# Side-chain swaps in a minibinder against a cold-shock domain protein

Target, a cold-shock DNA-binding domain protein from Brevibacterium: MPVGRVKWFDQEKGFGFVTSDEGDMFLHQTALPDGVKVAPGTRLEFDVVDGRRGKQVLKARLIDAVKRNRDPKKTADMIDDVITLLEDTSAGLRQGRFPDPVFSNKVAEVLRHIADDLEG

Starting binder, 93 residues: SKEKDEEEFEAFVREANERLDKMNIEELEEAKQKAKKRFYNRDMKRAKKAEAAKGPDAKRMRDLAARAWEKGSREIDAFWDIADKKIAEKKNQ

In silico complex, binder last:
């Protein structure tokens, strides 16, 4: 079954947008189990239907746990890399400057990934 | 408004009927697929724009994308239904 991640979802309209390995597609609340709420970043497993409106999510369910192939050695390597990035960041901050947005986004992205790996 | 939305839908239906009346079966099938692609591409552009939007614009852009999708759902359904009806009529001739 395809797996994807909610990009955004409008709770009021019951309509949203999902990215997946099979491409981006639309998510209507009727594809969700009753009472299920989603938010950006929520991971879903689902079927895909290619109807009159193109590809849409069908019969979605939450993935209760992040089932990733985690490699402790890879996670440790990532941590080592981020230490270097944080040292650079700290040095700039001590000089009274925040990093430029490109660098800041990279650091934040790596930190979020590490956090996900550590939380399991 | 609801009145304006209904007038826009009725105009869409009239124009679809007029355009589709001029087509043979092969052109009708192609028109259905072209309409599907056009509506999908439009809504995908809106969805990606809403994803990129920040602050109060993000909520507004999501609302616009959802409203457009709802309107488009009525329109594509009507368009396909009209085309299918005309295909069936031509097969019975």
């Amino acid at each position: 079954m395809p797996v994807g991640r909610v990009k955004w979802f409008d709770q009021e309209k019951g309509f949203g947008f999902v990215t997946s390995d099979e491409g981006d597609m639309f998510l209507h609340q009727t594809a969700l189990p009753d009472g299920v709420k989603v938010a950006p970043g929520t991971r879903l497993e689902f079927d895909v239907v290619d109807g009159r409106r193109g590809k849409q999510v069908l019969k979605a369910r939450l993935i209760d746990a992040v089932k990733r192939n985690r490699d402790p050695k890879k996670t440790a390597d990532m941590i080592d890399d981020v230490i270097t990035l944080l040292e650079d960041t700290s040095a700039g901050l001590r000089q009274g400057r925040f990093p430029d947005p490109v660098f800041s986004n990279k650091v934040a992205e790596v930190l979020r990934h590490i956090a996900d790996d550590l939380e399991g | 408004s609801k009145e304006k939305d209904e007038e826009e839908f009725e105009a869409f239906v009239r124009e679809a009927n007029e355009r589709l009346d001029k087509m043979n079966i092969e052109e009708l099938e192609e028109a259905k697929q072209k309409a599907k692609k056009r509506f999908y591409n439009r809504d995908m552009k809106r969805a990606k724009k809403a994803e990129a939007a920040k602050g109060p614009d993000a909520k507004r852009m999501r609302d616009l994308a959802a409203r457009a999708w709802e309107k488009g759902s009525r329109e594509i359904d009507a368009f396909w239904d009209i085309a299918d009806k005309k295909i069936a009529e031509k097969k019975n001739q």

The target's site is a sheet displaying the aromatic rings of Trp8, Phe15, Phe17 and Phe26, bordered by Lys7, Asp10, Asp24 and a loop carrying Arg52 and Arg53. The binder meets it with helices 2 and 3. All structures and outcomes here are computed predictions, not measurements. Each trial applies swaps to the incumbent, the best design so far.

## The aromatic face and its charged rim

Trial 1 combines Y40W, R62Y and S73N. The binder's Tyr40 touches the target's Phe26 and hydrogen-bonds to the Asp24 backbone, while binder Arg62 lies on target Trp8 and binder Ser73 hydrogen-bonds to target Arg53. After these swaps, the binder shows a large predicted loss in affinity. No reliable pose emerges. All three side chains grow, so crowding is plausible, but none can be singled out.

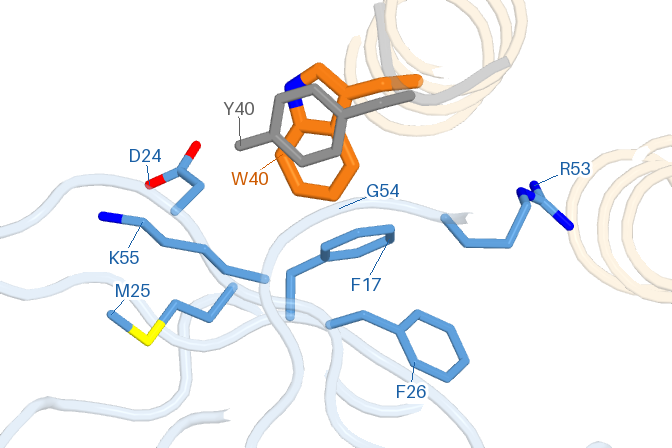
Y40W near target Asp24, Phe26 and Arg53, with the old side chain gray, the new one orange and target residues blue. These views use one predicted model apiece and draw its polar contacts as dashes; some don't hold up in repeat predictions, and the text doesn't count them.

Trial 2 makes R62Y alone, replacing the helix 3 arginine on the target's Trp8. Benchmarked against the incumbent, the variant ranks lower for predicted binding. Tyrosine still touches Trp8, but the binder's Ala47, Ala50 and Ala65 lose contacts with it. A rigid ring may disturb the fit around the tryptophan.

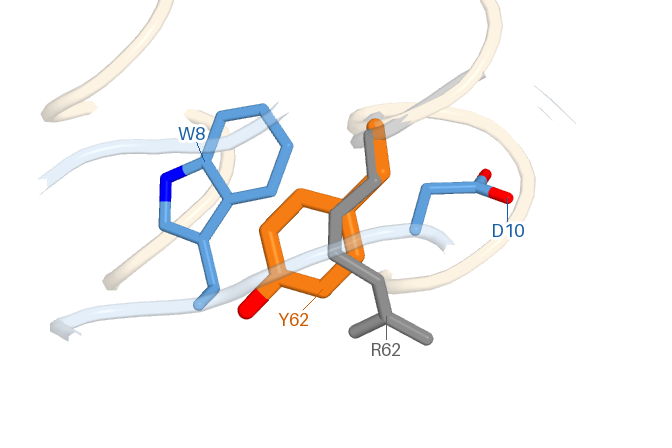
R62Y beside target Trp8 and Asp10.

Trial 3, D63N, neutralizes a helix 3 aspartate close to the like charge of the target's Asp10. In simulations, the variant binds about as favorably as the incumbent. Asparagine only grazes Asp10, and binder Glu70 gains a salt bridge with target Lys13. The repulsion probably costs little, and the swap is dropped.

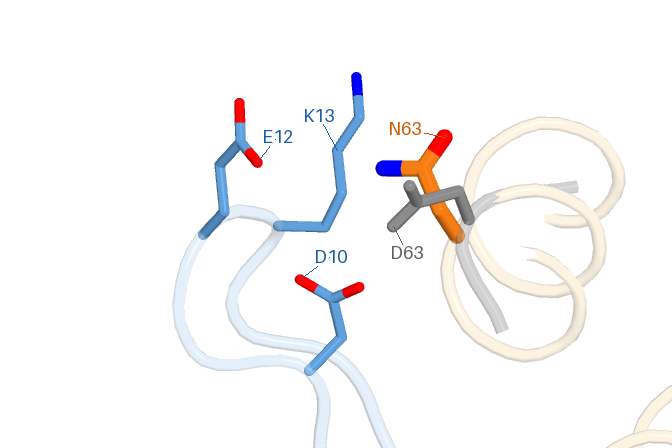
D63N beside target Asp10, Glu12 and Lys13.

Trial 4, K59L, replaces a helix 3 lysine paired with the target's Asp10 and Glu12. The swap is predicted to leave the binder about equally potent. Leucine finds no lasting partner, suggesting that these salt bridges add little, as is common where water competes. Lys59 stays.

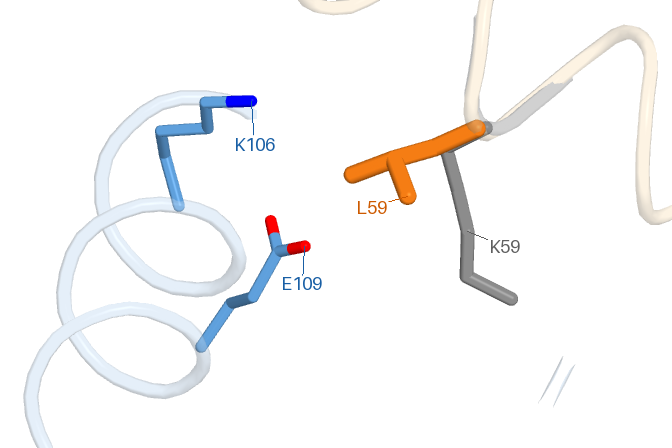
K59L with target Lys106 and Glu109, the old binder laid onto the new pose.

## Helix 2 and its helix 3 neighbors on the sheet

Trial 5, Y40F, removes the hydroxyl from the helix 2 tyrosine that touches the target's Phe26 and Asp24 backbone. The model expects binding to rise, and this variant becomes the incumbent. Phe40 loses the hydrogen bond but contacts target Phe26, Arg53 and Gly54, while binder Met44, Lys48 and Glu51 also gain contacts. Without a polar group to satisfy, the ring may let the helix settle closer.

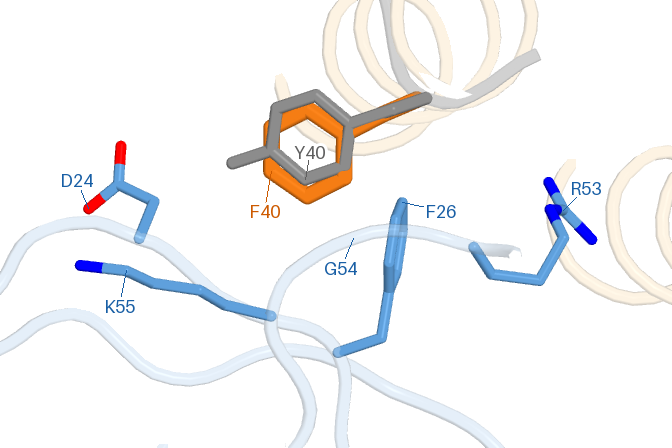
Y40F among target Asp24, Phe26, Arg53 and Gly54.

Trial 6 makes R62Y in the Phe40 background, again replacing the arginine on the target's Trp8. The variant's predicted grip loosens sharply. Tyrosine keeps the Trp8 contact, but binder Met44 leaves target Met25, and binder Lys48 leaves target Phe17 and Asp24. Arginine's flexibility, or its cation against the ring, seems preferable in both backgrounds.

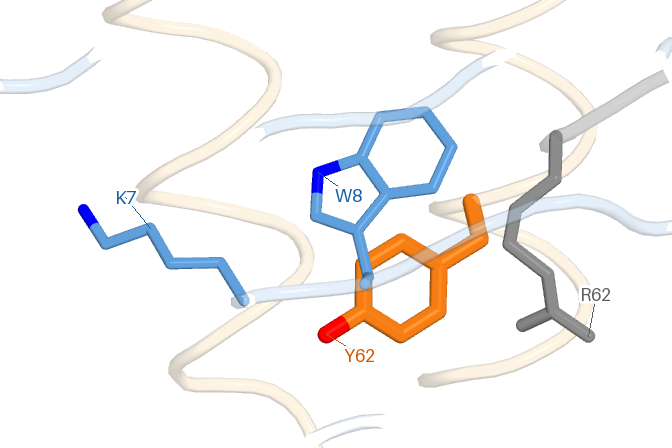
R62Y beside target Lys7 and Trp8.

Trial 7, A47L, enlarges a helix 2 alanine that touches the target's Trp8 and Phe17 and makes a backbone hydrogen bond to Trp8. After the swap, the binder shows a predicted loss in affinity. Leucine touches the same rings, but the hydrogen bond disappears, and binder Phe40 and Asp43 lose target Phe26. With these neighbors, the bulk may prop the helix up.

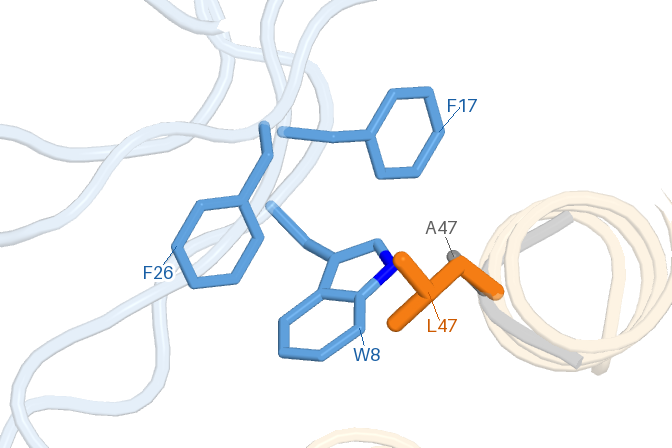
A47L facing target Trp8, Phe17 and Phe26.

Trial 8 combines A47L, W69Y and I76V. Besides Ala47 on the sheet, it changes two helix 3 residues: Trp69, against the target's Phe15, Phe26, His28 and Arg53, and Ile76, against its Arg52 and Arg53. The variant ranks far below the incumbent for predicted binding. Leu47 reaches all four sheet rings, but Tyr69 misses Phe15 and His28, and Val76 misses Arg52. Binder Met44 and Lys48 also lose target Phe17, so the packing may be displaced rather than extended.

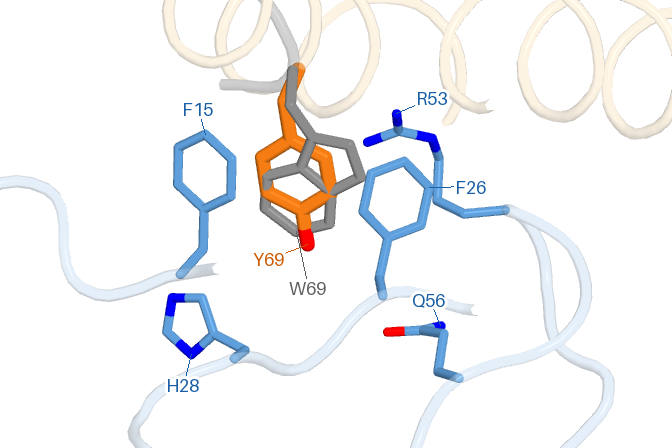
W69Y among target Phe15, Phe26, His28 and Arg53.

Trial 9, M44A, shortens the helix 2 methionine spanning the target's Phe17, Asp24, Met25 and Phe26. In simulations, the variant binds far less favorably and has no dependable pose. Alanine probably leaves a hollow where the long, pliable side chain covers the sheet.

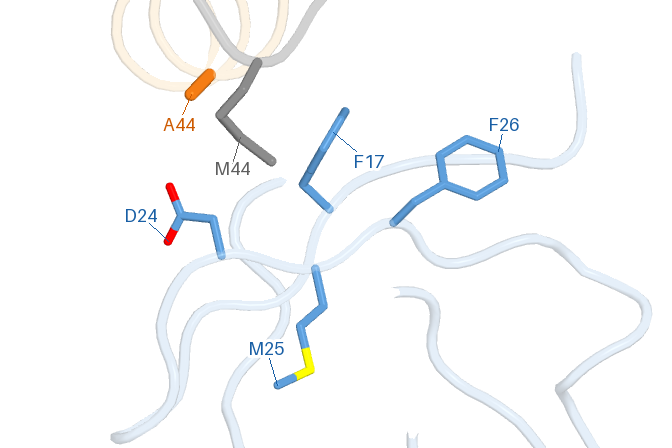
M44A over target Phe17, Asp24, Met25 and Phe26.

Trial 10 combines A47L, K48H and W69Y. Ala47 and Trp69 face the target's aromatic rings, and the binder's Lys48 touches target Phe17 and forms a salt bridge with Asp24. The swaps are predicted to make the binder more potent, and all three enter the incumbent. Leu47 touches all four sheet rings and keeps the backbone hydrogen bond. His48 lies against Phe17 and hydrogen-bonds to Asp24, while Tyr69 hydrogen-bonds to target His28. Given trials 7 and 8, leucine's fit seems to depend on its neighbors, though no single swap can take the credit.

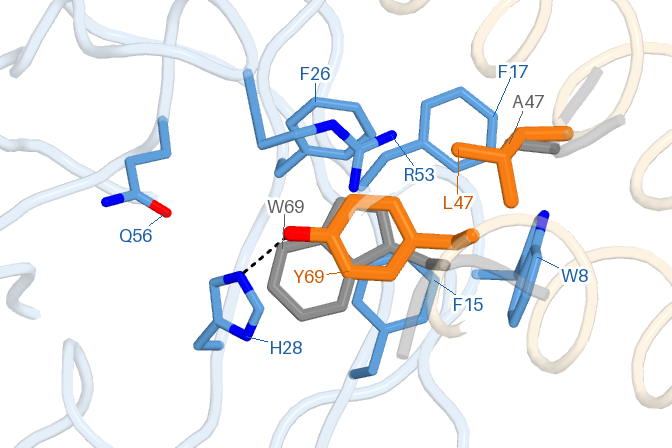
W69Y and A47L against target Trp8, Phe15, Phe17, Phe26 and His28.

## Contacts from Lys7 to the arginine loop

Trial 11 combines D43P, R62Q and D63R. The binder's Asp43 touches target Phe26 and pairs with Arg53, while Arg62 and Asp63 face the target's Trp8 and Asp10, respectively. The model expects binding to fall. Gln62 still touches Trp8, but Pro43 and Arg63 have no stable partners, and binder Phe40 and Met44 lose Phe26. Proline may distort helix 2, although its effect is not isolated.

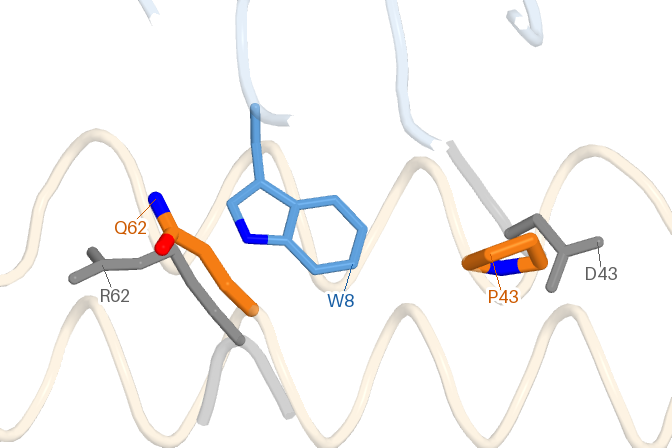
D43P and R62Q with target Trp8, the old binder laid onto the new pose.

Trial 12, E51A, trims the helix 2 glutamate that touches the target's Trp8 and Phe17 and forms a salt bridge with Lys7. The predicted grip loosens greatly, leaving the pose uncertain. Glutamate probably contributes both charge and packing, and alanine cannot tell us which matters more.

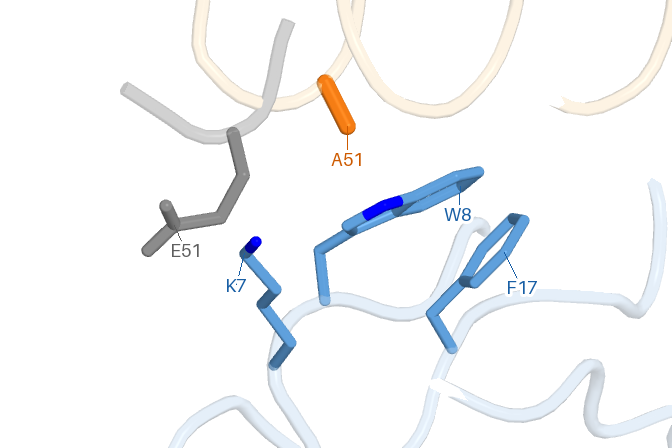
E51A near target Lys7, Trp8 and Phe17.

Trial 13, Y69D, replaces the helix 3 ring that contacts the target's Phe15, Phe26, His28 and Arg53. After the swap, the binder shows a large predicted loss in affinity. Aspartate retains only Phe15, and binder Asp43 loses its salt bridge with Arg53. A short, charged side chain is probably a poor cover for aromatic surface.

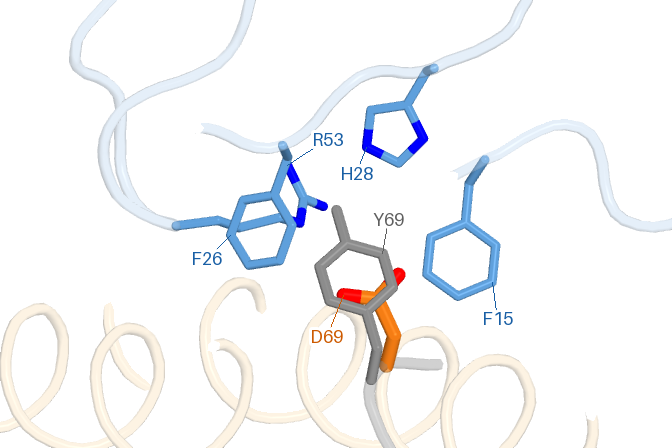
Y69D among target Phe15, Phe26, His28 and Arg53.

Trial 14 combines K36T, L47I and D77E. In helix 2, Lys36 pairs with the target's Asp50 and Leu47 covers the sheet rings, while helix 3's Asp77 pairs with target Arg52. The variant ranks far lower than the incumbent for predicted binding. Thr36 loses Asp50 and meets the loop arginines, Ile47 misses Phe15 and the Trp8 hydrogen bond, and Glu77 keeps the salt bridge but not its backbone hydrogen bond. Any of these losses could contribute.

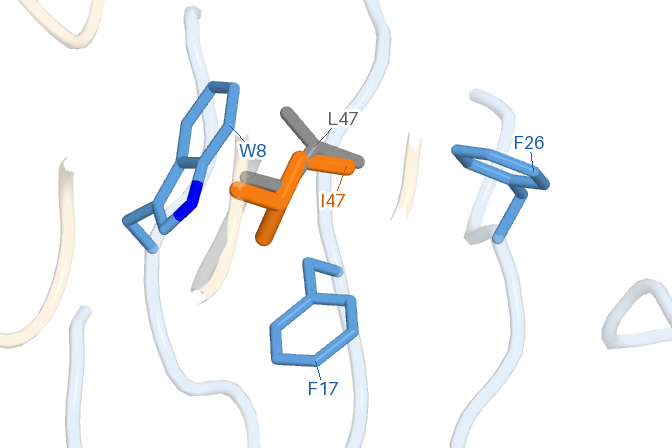
L47I with target Trp8, Phe17 and Phe26, the old binder laid onto the new pose.

Trial 15 combines F40Y, H48K and Y69W. The binder's Phe40 touches target Phe26 and Gly54, its His48 bonds to target Asp24, and its Tyr69 bonds to target His28. In simulations, the variant binds far less favorably, with no trustworthy pose. It amounts to the starting design plus Leu47, again suggesting that leucine needs compatible neighbors.

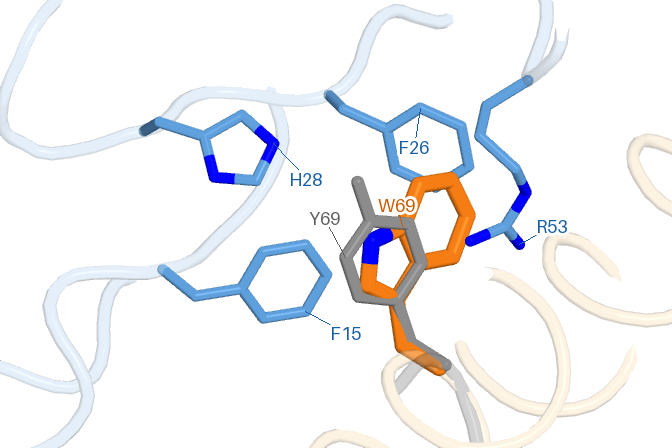
Y69W with target Phe15, Phe26, His28 and Arg53, the variant laid onto the earlier design's pose.

Trial 16 combines M44R, L47M and D77S, replacing the binder's Met44 and Leu47 on the target's sheet and the aspartate paired with target Arg52. The swaps are predicted to make the binder far less potent, and no clear pose results. Burying arginine's charge against Phe26 could be costly, but the other swaps confound that reading.

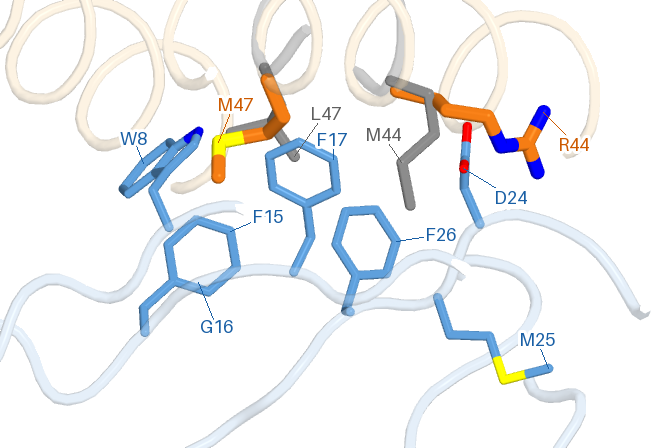
L47M and M44R with target Trp8, Phe17, Asp24 and Phe26, the variant laid onto the earlier design's pose.

Trial 17, H48V, replaces the helix 2 histidine that touches the target's Phe17 and hydrogen-bonds to Asp24. The model expects binding to fall steeply and cannot place the binder reliably. Unlike histidine or lysine, valine offers Asp24 no polar partner, and its branching is less suited to a helix. Either could explain the loss.

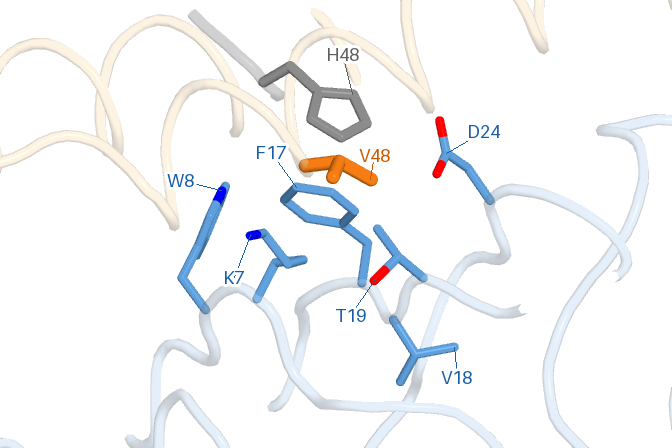
H48V with target Phe17, Thr19 and Asp24, the variant laid onto the earlier design's pose.

Trial 18, D43E, lengthens the helix 2 aspartate that touches the target's Phe26 and pairs with Arg53. The predicted grip tightens, and the variant becomes the incumbent. Glu43 keeps Phe26 but loses the salt bridge, and binder Tyr69 loses Arg53, while binder Phe39 gains both target residues. The contacts alone do not explain the gain, though glutamate's stronger helix preference may help.

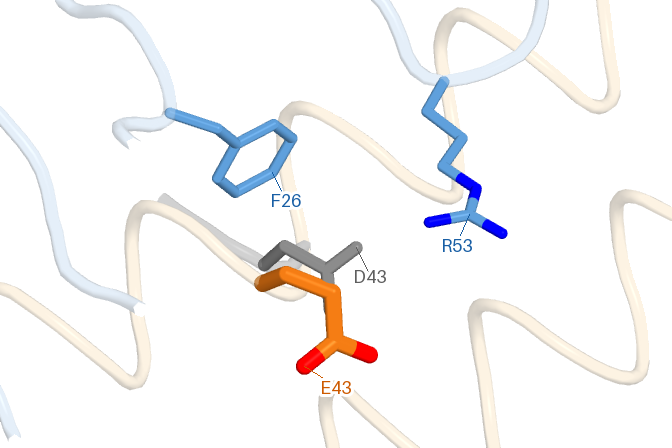
D43E beside target Phe26 and Arg53.

Trial 19, I76V, shortens a helix 3 isoleucine that now only brushes the target's Arg52 and Arg53. After the swap, predicted affinity is roughly at parity with the incumbent. Valine makes the same faint contacts, so the position seems peripheral, and Ile76 stays. This hints that trial 8 differs from trial 10 mainly through position 48, though the backgrounds differ.

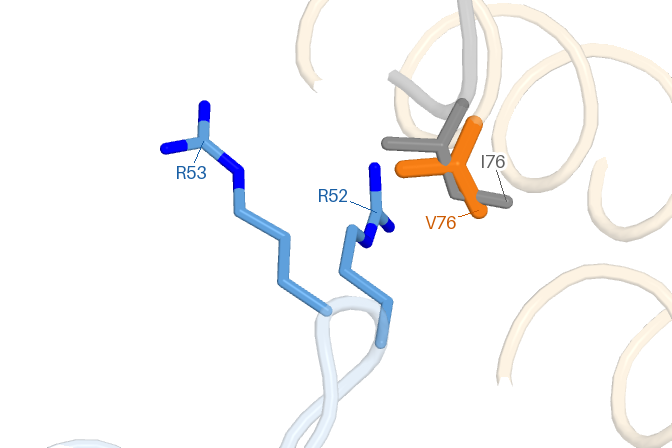
I76V beside target Arg52 and Arg53.

## The complete interface

The best design carries Y40F, D43E, A47L, K48H and W69Y. It is predicted to bind far better than the start, with a confidently modelled interface.

Final binder: SKEKDEEEFEAFVREANERLDKMNIEELEEAKQKAKKRFFNREMKRLHKAEAAKGPDAKRMRDLAARAYEKGSREIDAFWDIADKKIAEKKNQ

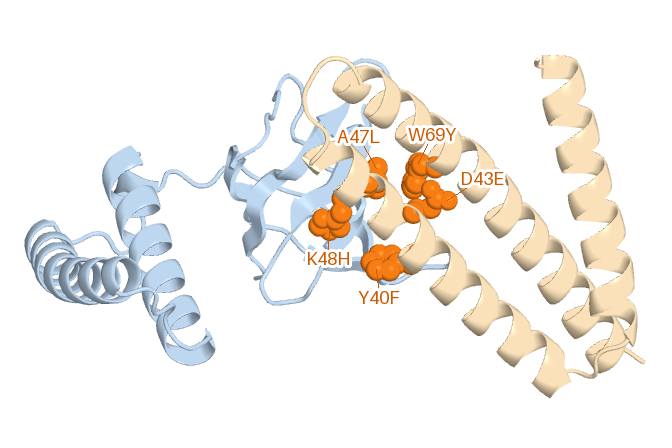
The whole final complex, with the target pale blue, the binder pale orange and the side chains that differ from the start as orange spheres.

The predictions favor close, largely nonpolar coverage of the target's aromatic sheet: phenylalanine at binder position 40, methionine at 44 and an aromatic ring at 69. Leucine at 47 is favored only in the company of His48 and Tyr69.

Around that core, they favor side chains that combine packing with polarity: binder His48 by target Asp24, binder Glu51 by target Lys7, binder Arg62 on target Trp8, and glutamate over aspartate at 43. The binder's Lys36, Asp77 and Asp81 complement the charges of the target's Asp50, Arg53 and Arg52, though none is tested alone. Binder positions 59, 63 and 76 tolerate the single swaps tried.

The predictions argue against alanine at 44 or 51, valine at 48, tyrosine at 62, aspartate at 69, and enlarging position 47 on its own.